# Antibody variants against bacterial ribosomal protein uL18

A helical glutamate lay at the centre of the site studied on uL18, a protein of the bacterial large ribosomal subunit. Beside it were a patch of strands, short loops and further helical surface. All structures and binding outcomes described here came from computation, not measurement.

Target sequence: MNQDKSIRRITRTRAKTKGTQERPRLSVFRSNKFIYGQIINDEKGNTLIGVSEKELSDKKMNKTEKAKELGKIIAGNAKKKKINKVVFDRGGYAYHGRVKAFAEGAREGGLDF

Starting antibody Fv: VH: QVQLQESGPGLVKPSETLSLTCTVSGFDISLYASHWVRQAPGKGLEWLGVIGILGSTEYNTPFTSRLTISVDTSKNQFSLKLSSVTAADTAVYYCARSEFLAFDHWGQGTLVTVSS VL: EIVLTQSPDFQSVTPKEKVTITCRASQSVERFLHWYQQKPDQSPKLLIKHGNILASGIPSRFSGSGSGTDFTLTINSLEAEDAATYYCQQTHDNPPTFGQGTKLEIK

Predicted starting complex, target first:
Amino acid sequence: MNQDKSIRRITRTRAKTKGTQERPRLSVFRSNKFIYGQIINDEKGNTLIGVSEKELSDKKMNKTEKAKELGKIIAGNAKKKKINKVVFDRGGYAYHGRVKAFAEGAREGGLDF
Amino acid sequence: QVQLQESGPGLVKPSETLSLTCTVSGFDISLYASHWVRQAPGKGLEWLGVIGILGSTEYNTPFTSRLTISVDTSKNQFSLKLSSVTAADTAVYYCARSEFLAFDHWGQGTLVTVSS
Amino acid sequence: EIVLTQSPDFQSVTPKEKVTITCRASQSVERFLHWYQQKPDQSPKLLIKHGNILASGIPSRFSGSGSGTDFTLTINSLEAEDAATYYCQQTHDNPPTFGQGTKLEIK
């Protein structure tokens, strides 16, 4: 089942990318209409930072450009909370396109992973 | 402590422009989307528009011709201007920020009455 | 635009009882459904975000459930201070929209 494969892939990724207080998890998700990123402390089960592409409200950028900007913004917010090192969790997505752009933006914004 | 506070005239004459300012403290306004919401007396909540993290705006359809939202990050302020008001624009006006699309902090609201 | 329909519109409730409020969306909003409490002459206060996540500083007697189109806010032992109007909100599609509200009163 397609759903069953997706669940197994996500579970396997989470086992290798569990976030801690010292090195929280940087996660990217795609909804039906937009992408969003989170920084999560899996030990406490809480989201430290979350930003959605909708919150950019930009109408000119394509989806890949938005993903890169989203990465830069989440990294900027992380710096303000003194978060420098993360573990990147690409979820069930391959590392290319918007997922890659998000990660590159986060690195350009100063996150170490 | 995150705070937002609306300010501006409480009485506006019909056909004139309603102008409000939201002053924020306890957070960097440039890292969040900033919203205006209103509530007519005894009625529900109506979203007016947003200024996004990168400074672009989006307005609810009925207001696209009358509404302007702007931000001044150096003053930690964002503003609302609603032109050509009528009695139907009488409401409590709230500013709010969103974090991950939830409106987690709101101003106290300011009543604006449109009356001759 | 997405219409949110709350049920009931009004409920008079005895303290300590469990209260359930529902919100139905006209189309899927995934998990981008939030709940607010508004007391007379006050601004809305975020209670539940993203369907089921308790907002900071909110008592654990409040909980949310659901995804897609059907959502529930639960108060698991009503206290007198919970008398208020409750609104659901979706932020999946622009414009963000609110339900019509559910007013809770204490018997």

Binder residues are marked HC (heavy chain) or LC (light chain) and numbered sequentially along each chain, not by an antibody scheme. Unmarked residues belong to the target. Initially, the heavy-chain loops converged on the central glutamate, Glu55, while the light chain covered the region around Lys33 and Tyr36. A script chose the replacements, making each mutant from the current lead.

## CDR-H2 and the segment after Glu55

Mutant 1 changed HC Ser56 to Gly, removing a side chain that rested against Ser57. It looked like an improvement in predicted binding and became the current lead. The glycine formed a backbone hydrogen bond with Ser57, while HC Leu54 gained one with Leu56 and touched Asp58. Glycine's flexibility may have helped the backbones align.

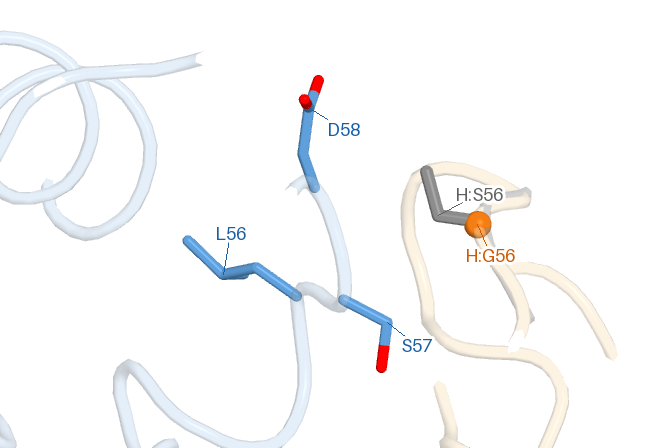
HC Ser56 to Gly beside Leu56, Ser57 and Asp58, with the old side chain in gray, the new in orange and target residues in blue. In every panel, a dashed line is a polar contact in that particular model; some don't hold up in repeat predictions, and the text doesn't count them.

Mutant 2 changed HC Leu54 to Tyr. The leucine had paired with the Leu56 backbone and lain against Leu56, Asp58 and Met61. The replacement was predicted to leave the antibody binding far less tightly. Tyrosine reached Ile73 and hydrogen-bonded to Glu69, but the backbone pairing and Asp58 contact disappeared. The ring may have been too bulky to sit comfortably here.

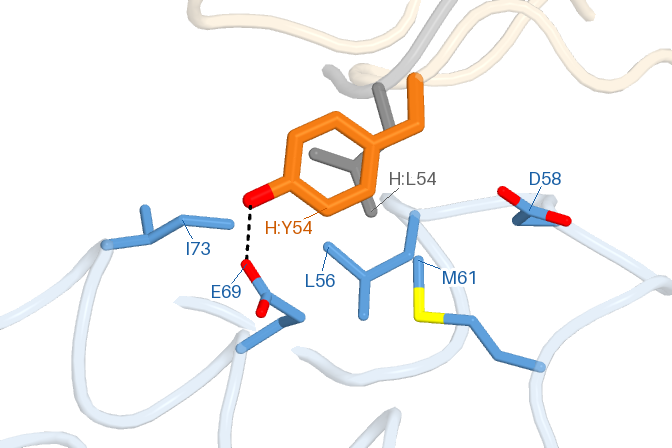
HC Leu54 to Tyr among Leu56, Asp58, Met61, Glu69 and Ile73.

Mutant 3 combined HC Asp28 to Tyr, HC Ile53 to Phe and HC Leu54 to Val. The aspartate had grazed Lys80, while the isoleucine and leucine had paired with the backbones of Glu55 and Leu56, respectively. Against the target, this variant showed a large loss in computed affinity. Tyrosine leaned on Lys80 and phenylalanine kept the isoleucine's contacts, but valine lay against Met61 and Glu69, and the backbone bonds to Leu56 and Ser57 vanished. Together, the replacements probably unseated CDR-H2.

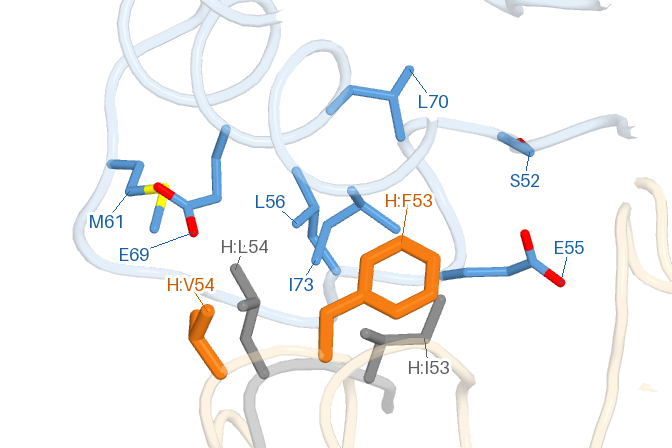
HC Ile53 to Phe and HC Leu54 to Val near Glu55, Leu56, Met61, Glu69 and Ile73.

Mutant 4 carried HC Ile53 to Leu, HC Leu54 to Tyr and LC Arg31 to Met. Both original HC residues had touched Leu56, and the arginine had brushed Tyr36 and Gln38. In the model, this looked like a step backward. Methionine settled on Tyr36 and tyrosine again bonded to Glu69, but the Leu56 backbone pairing was lost, and HC Ala33 and HC Ser98 let go of Glu55. That looser hold may explain the decline.

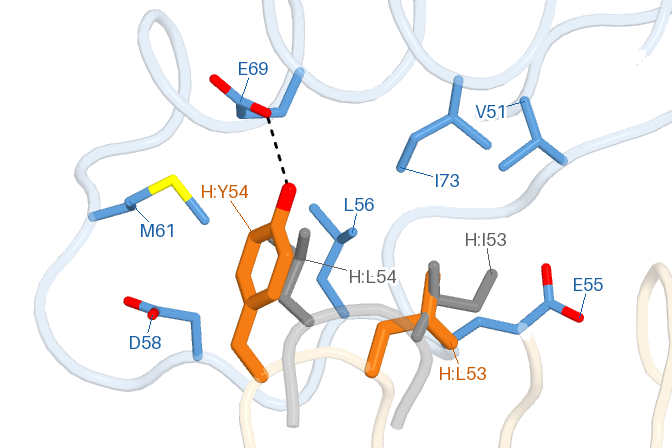
HC Leu54 to Tyr and HC Ile53 to Leu near Glu55, Leu56, Met61, Glu69 and Ile73.

## CDR-H3, the strands and the light-chain edge

Mutant 5 combined HC Glu58 to Arg, HC Phe100 to Ser and LC Glu30 to Asn. HC Glu58 had formed a salt bridge with Lys59, and LC Glu30 had hydrogen-bonded to Asn32. The phenylalanine had covered the strand residues Tyr36, Gln38, Gly50, Val51 and Ser52. Binding was predicted to be much weaker. Serine bonded to Gly50 but left most of the patch bare, and the links to Lys59 and Asn32 were gone. Any of these losses could have contributed.

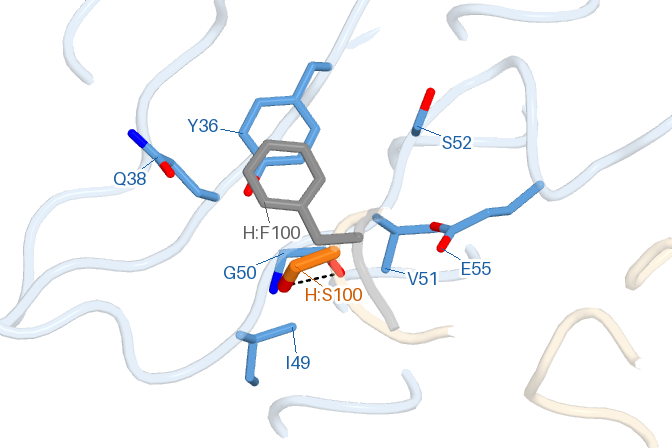
HC Phe100 to Ser beside Tyr36, Gln38, Gly50, Val51 and Glu55.

Mutant 6 changed HC Leu101 to Gln, at a position touching Phe34, Ser52, Lys54 and Glu55. Computed affinity was essentially unchanged, and the current lead was kept. Glutamine preserved the bond from its backbone to Glu55 and most of the packing. A new hydrogen bond to Ser52 perhaps offset the reduced contact with Glu55.

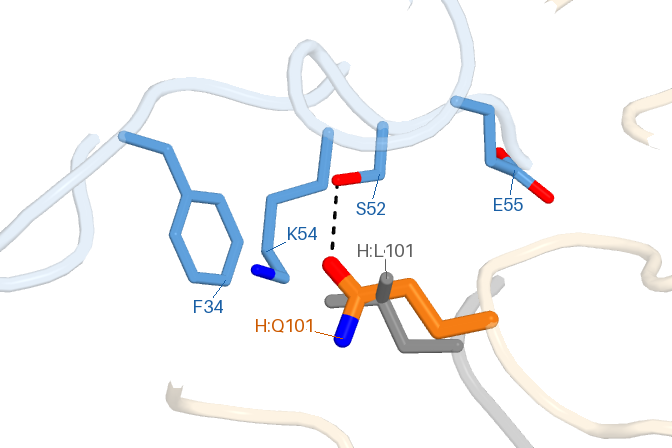
HC Leu101 to Gln among Phe34, Ser52, Lys54 and Glu55.

Mutant 7 carried HC Ile53 to Leu, HC Phe100 to Leu and LC His92 to Arg. The isoleucine had contacted Glu55, Leu56 and Ile73, the phenylalanine the strand patch, and the histidine Lys33. This looked like an improvement in modelled binding, and all three replacements entered the current lead. HC Leu100 covered the patch except Ser52, HC Leu53 traded Ile73 for Val51, and HC Glu99 gained a hydrogen bond to the Gly50 backbone. A smaller side chain may have let CDR-H3 sit closer, although no replacement was isolated. The gain came despite LC Arg92 lying against the similarly charged Lys33, and despite HC Gly56 losing its bond to Ser57.

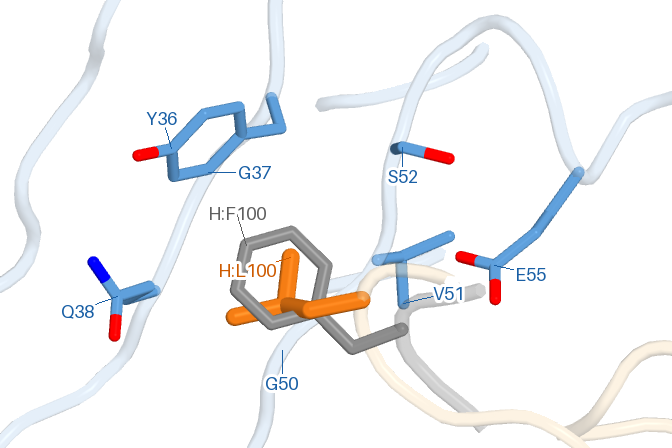
HC Phe100 to Leu beside Tyr36, Gln38, Gly50, Val51 and Ser52.

Mutant 8 combined HC Gly56 to Thr, HC Glu99 to Tyr and LC Asp93 to Trp. The glycine had skimmed Leu56 and Ser57, the glutamate had bonded to Gly50, and the aspartate had formed a salt bridge with Lys33. The antibody was predicted to bind far less tightly. It could not be placed reliably on the target, so no new contacts were available to explain the result.

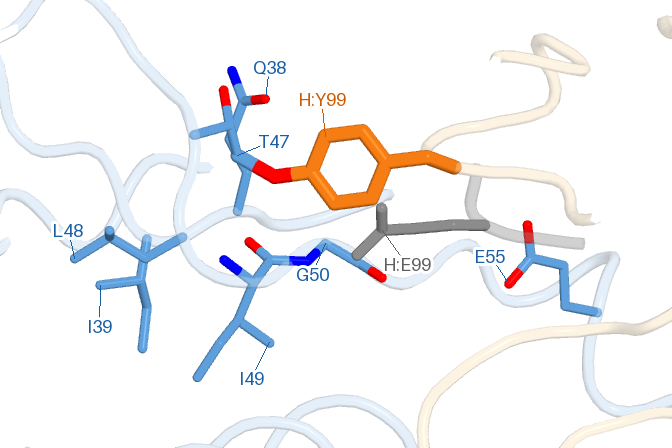
HC Glu99 to Tyr with Gln38, Leu48, Ile49, Gly50 and Glu55.

Mutant 9 carried LC Phe32 to Met, LC Arg92 to Trp and LC Asp93 to Lys. The phenylalanine had spanned Ser31, Phe34 and Tyr36, and the other two had met Lys33. This variant showed a loss in computed affinity. Tryptophan lay against Lys33 and Phe34, but methionine retained only Tyr36, and LC Glu30 lost its bonds to Asn32. The new lysine turned attraction to Lys33 into likely repulsion, a plausible part of the cost.

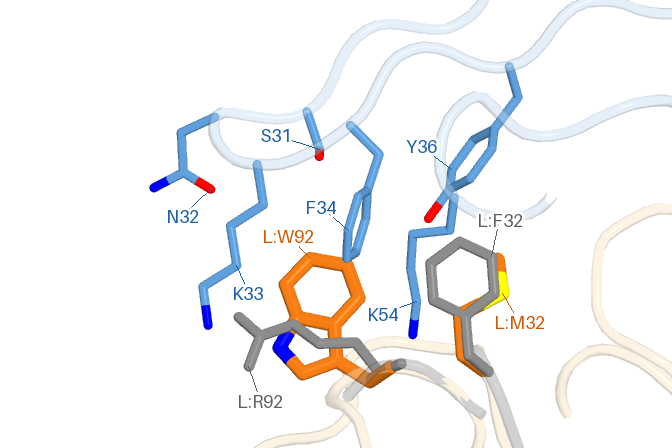
LC Arg92 to Trp and LC Phe32 to Met near Ser31, Lys33, Phe34, Tyr36 and Lys54.

## The helical face and the residues around Glu55

Mutant 10 combined HC Leu31 to Ile, HC Gly52 to Leu and HC Leu54 to Lys. HC Leu31 had rested on Asn77 and Lys80, the glycine had lain near Glu55, and HC Leu54 had paired with Leu56. The prediction was a large step backward. Isoleucine kept the helical contacts and lysine formed a salt bridge with Glu69, but the Leu56 pairing was lost. HC Leu52 pressed against Glu55, possibly crowding the loop.

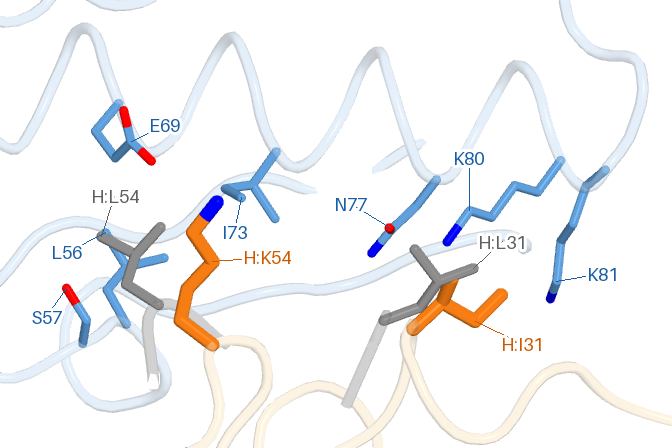
HC Leu54 to Lys and HC Leu31 to Ile near Ser57, Glu69, Ile73, Asn77 and Lys80.

Mutant 11 carried HC Leu31 to Met, HC Leu53 to Ile and HC Leu100 to Ile. The first leucine had touched Asn77 and Lys80, the second Val51, Glu55 and Leu56, and the third the strand patch. The antibody was predicted to bind more tightly, and this mutant became the current lead. HC Ile53 regained Ile73 in place of Val51, the other two kept their partners, and HC Glu99 lost its hydrogen bond to Gly50. A subtly better fit was possible, but the contacts did not clearly explain the gain.

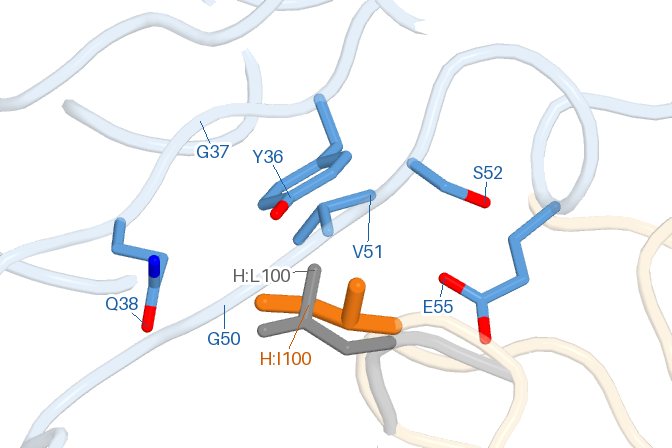
HC Leu100 to Ile beside Tyr36, Gln38, Gly50, Val51 and Glu55.

Mutant 12 changed HC Ala33 to Gly, removing a methyl group that touched Glu55. Computed affinity stayed about the same, and alanine was retained. Glycine hardly reached Glu55, which suggested that the methyl contact contributed little.

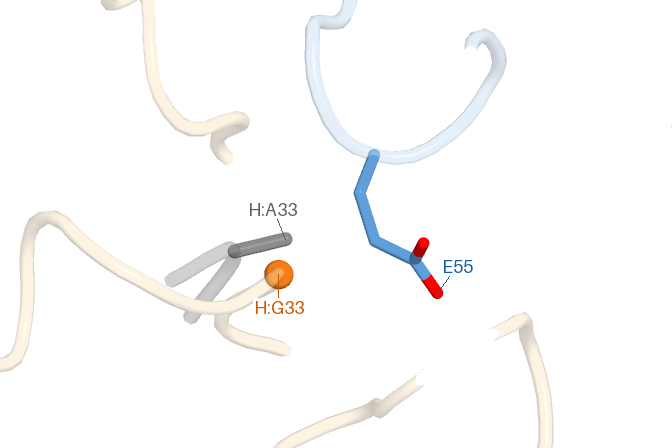
HC Ala33 to Gly beside Glu55.

## Backbone contacts of CDR-H3 and CDR-H2

Mutant 13 changed HC Ile100 to Pro. The isoleucine had covered the strand patch and hydrogen-bonded to Glu55 through its backbone. In the model, this looked like a major step backward. Proline still touched Tyr36, Gly50 and Val51 but lost Gln38 and the Glu55 bond, while the LC Thr91 and LC Arg92 backbones released Lys54. Proline has no amide hydrogen to donate, which probably accounted for much of the loss.

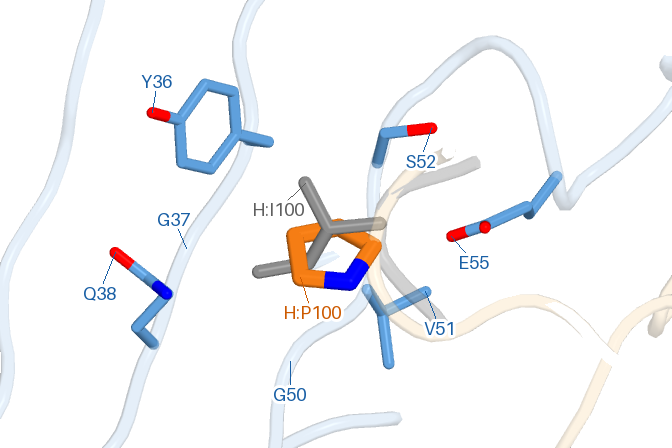
HC Ile100 to Pro beside Tyr36, Gln38, Gly50, Val51 and Glu55.

Mutant 14 combined HC Ile53 to Leu, HC Glu99 to Asp and HC Ile100 to Phe. HC Ile53 had contacted Glu55, Leu56 and Ile73, the glutamate Gly50, and HC Ile100 the strands. Binding was predicted to be less tight. Leucine kept the same partners and phenylalanine added Ser52, but the shorter aspartate scarcely reached Gly50. HC Ala33 and HC Ser98 lost Glu55, and HC Leu54 lost its backbone bond, suggesting that the combination shifted neighbouring loops.

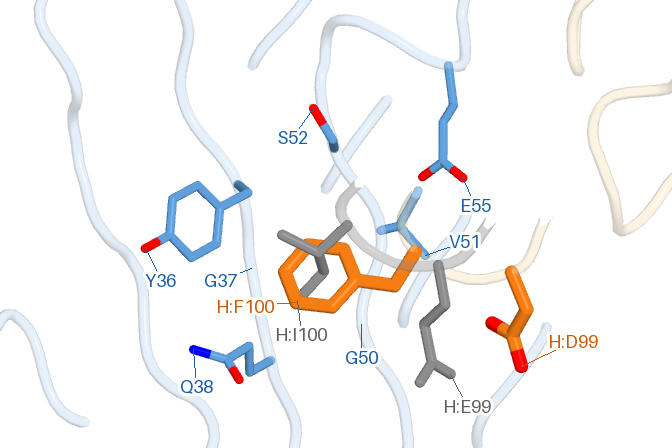
HC Ile100 to Phe and HC Glu99 to Asp near Tyr36, Gln38, Gly50, Ser52 and Glu55.

Mutant 15 introduced HC Leu54 to Tyr into the current lead, where the leucine touched Leu56, Asp58 and Glu69. The result was a loss in computed affinity. Yet tyrosine kept the Leu56 pairing, reached Met61 and Ile73 and bonded to Glu69, while HC Gly56 regained its bond to Ser57. The contacts did not explain this loss, so broken pairing was probably not the whole reason for tyrosine's earlier results either.

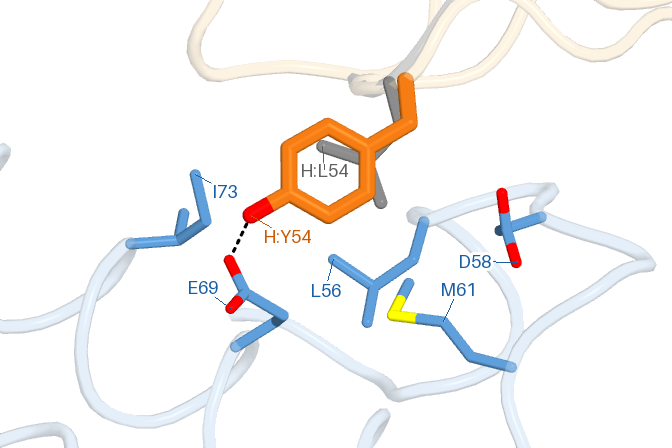
HC Leu54 to Tyr among Leu56, Asp58, Met61, Glu69 and Ile73.

Mutant 16 carried HC Met31 to Glu, HC Ile53 to Leu and HC Gly56 to Ser. The methionine had rested on Asn77 and Lys80, the isoleucine on Glu55, Leu56 and Ile73, and the glycine had grazed Ser57. This looked like a steep decline in predicted binding. Glutamate formed a salt bridge with Lys80, leucine reached Val51 and serine bonded to Ser57, but HC Leu54 no longer paired with Leu56. Mutant 1 suggested that restoring serine was part of the cost.

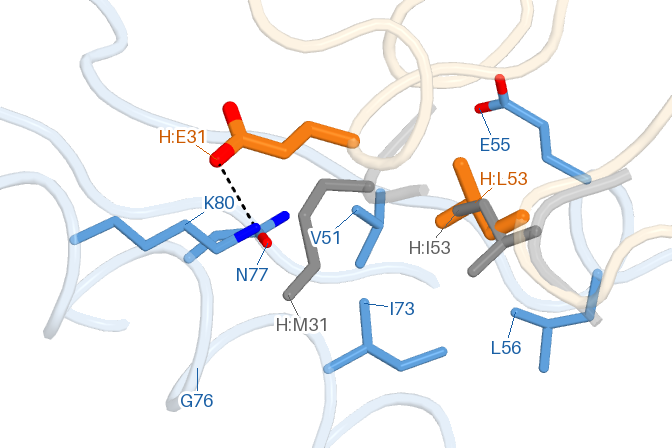
HC Ile53 to Leu and HC Met31 to Glu near Val51, Leu56, Ile73, Asn77 and Lys80.

## The whole interface

Mutant 11 was the best design overall, with far better predicted binding than the start and a confidently modelled interface. Its net replacements were HC Leu31 to Met, HC Ser56 to Gly, HC Phe100 to Ile and LC His92 to Arg.

Final Fv: VH: QVQLQESGPGLVKPSETLSLTCTVSGFDISMYASHWVRQAPGKGLEWLGVIGILGGTEYNTPFTSRLTISVDTSKNQFSLKLSSVTAADTAVYYCARSEILAFDHWGQGTLVTVSS VL: EIVLTQSPDFQSVTPKEKVTITCRASQSVERFLHWYQQKPDQSPKLLIKHGNILASGIPSRFSGSGSGTDFTLTINSLEAEDAATYYCQQTRDNPPTFGQGTKLEIK

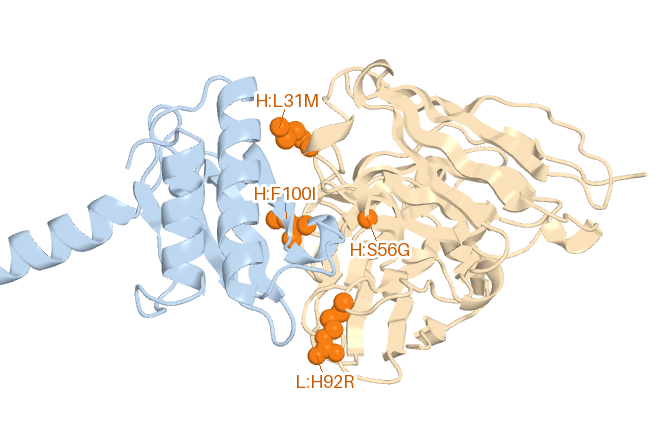
The final complex, with the target in pale blue, the binder in pale orange and side chains that differ from the start as orange spheres.

The predictions favored a binder that held Glu55 through the backbones of HC Ile53, HC Ile100 and HC Leu101, supported by HC Ser98. They preferred isoleucine or leucine at HC position 100 over the strands, leucine at HC position 54 against Leu56, and glycine at HC position 56. Isoleucine and leucine each appeared in improved mutants at HC position 53, while HC position 101 tolerated glutamine and HC position 33 glycine. At the edges, the best design placed HC Met31 on the helix, LC Phe32 against Phe34 and Tyr36, and acidic residues opposite Asn32, Lys33 and Lys80, though none of these was tested alone.

The predictions most directly disfavored proline at HC position 100, tyrosine at HC position 54 and serine at HC position 56. Combinations that added bulk to CDR-H2, uncovered the strands or removed LC Asp93 also fared poorly. New side-chain hydrogen bonds or salt bridges were not enough to ensure better predicted binding.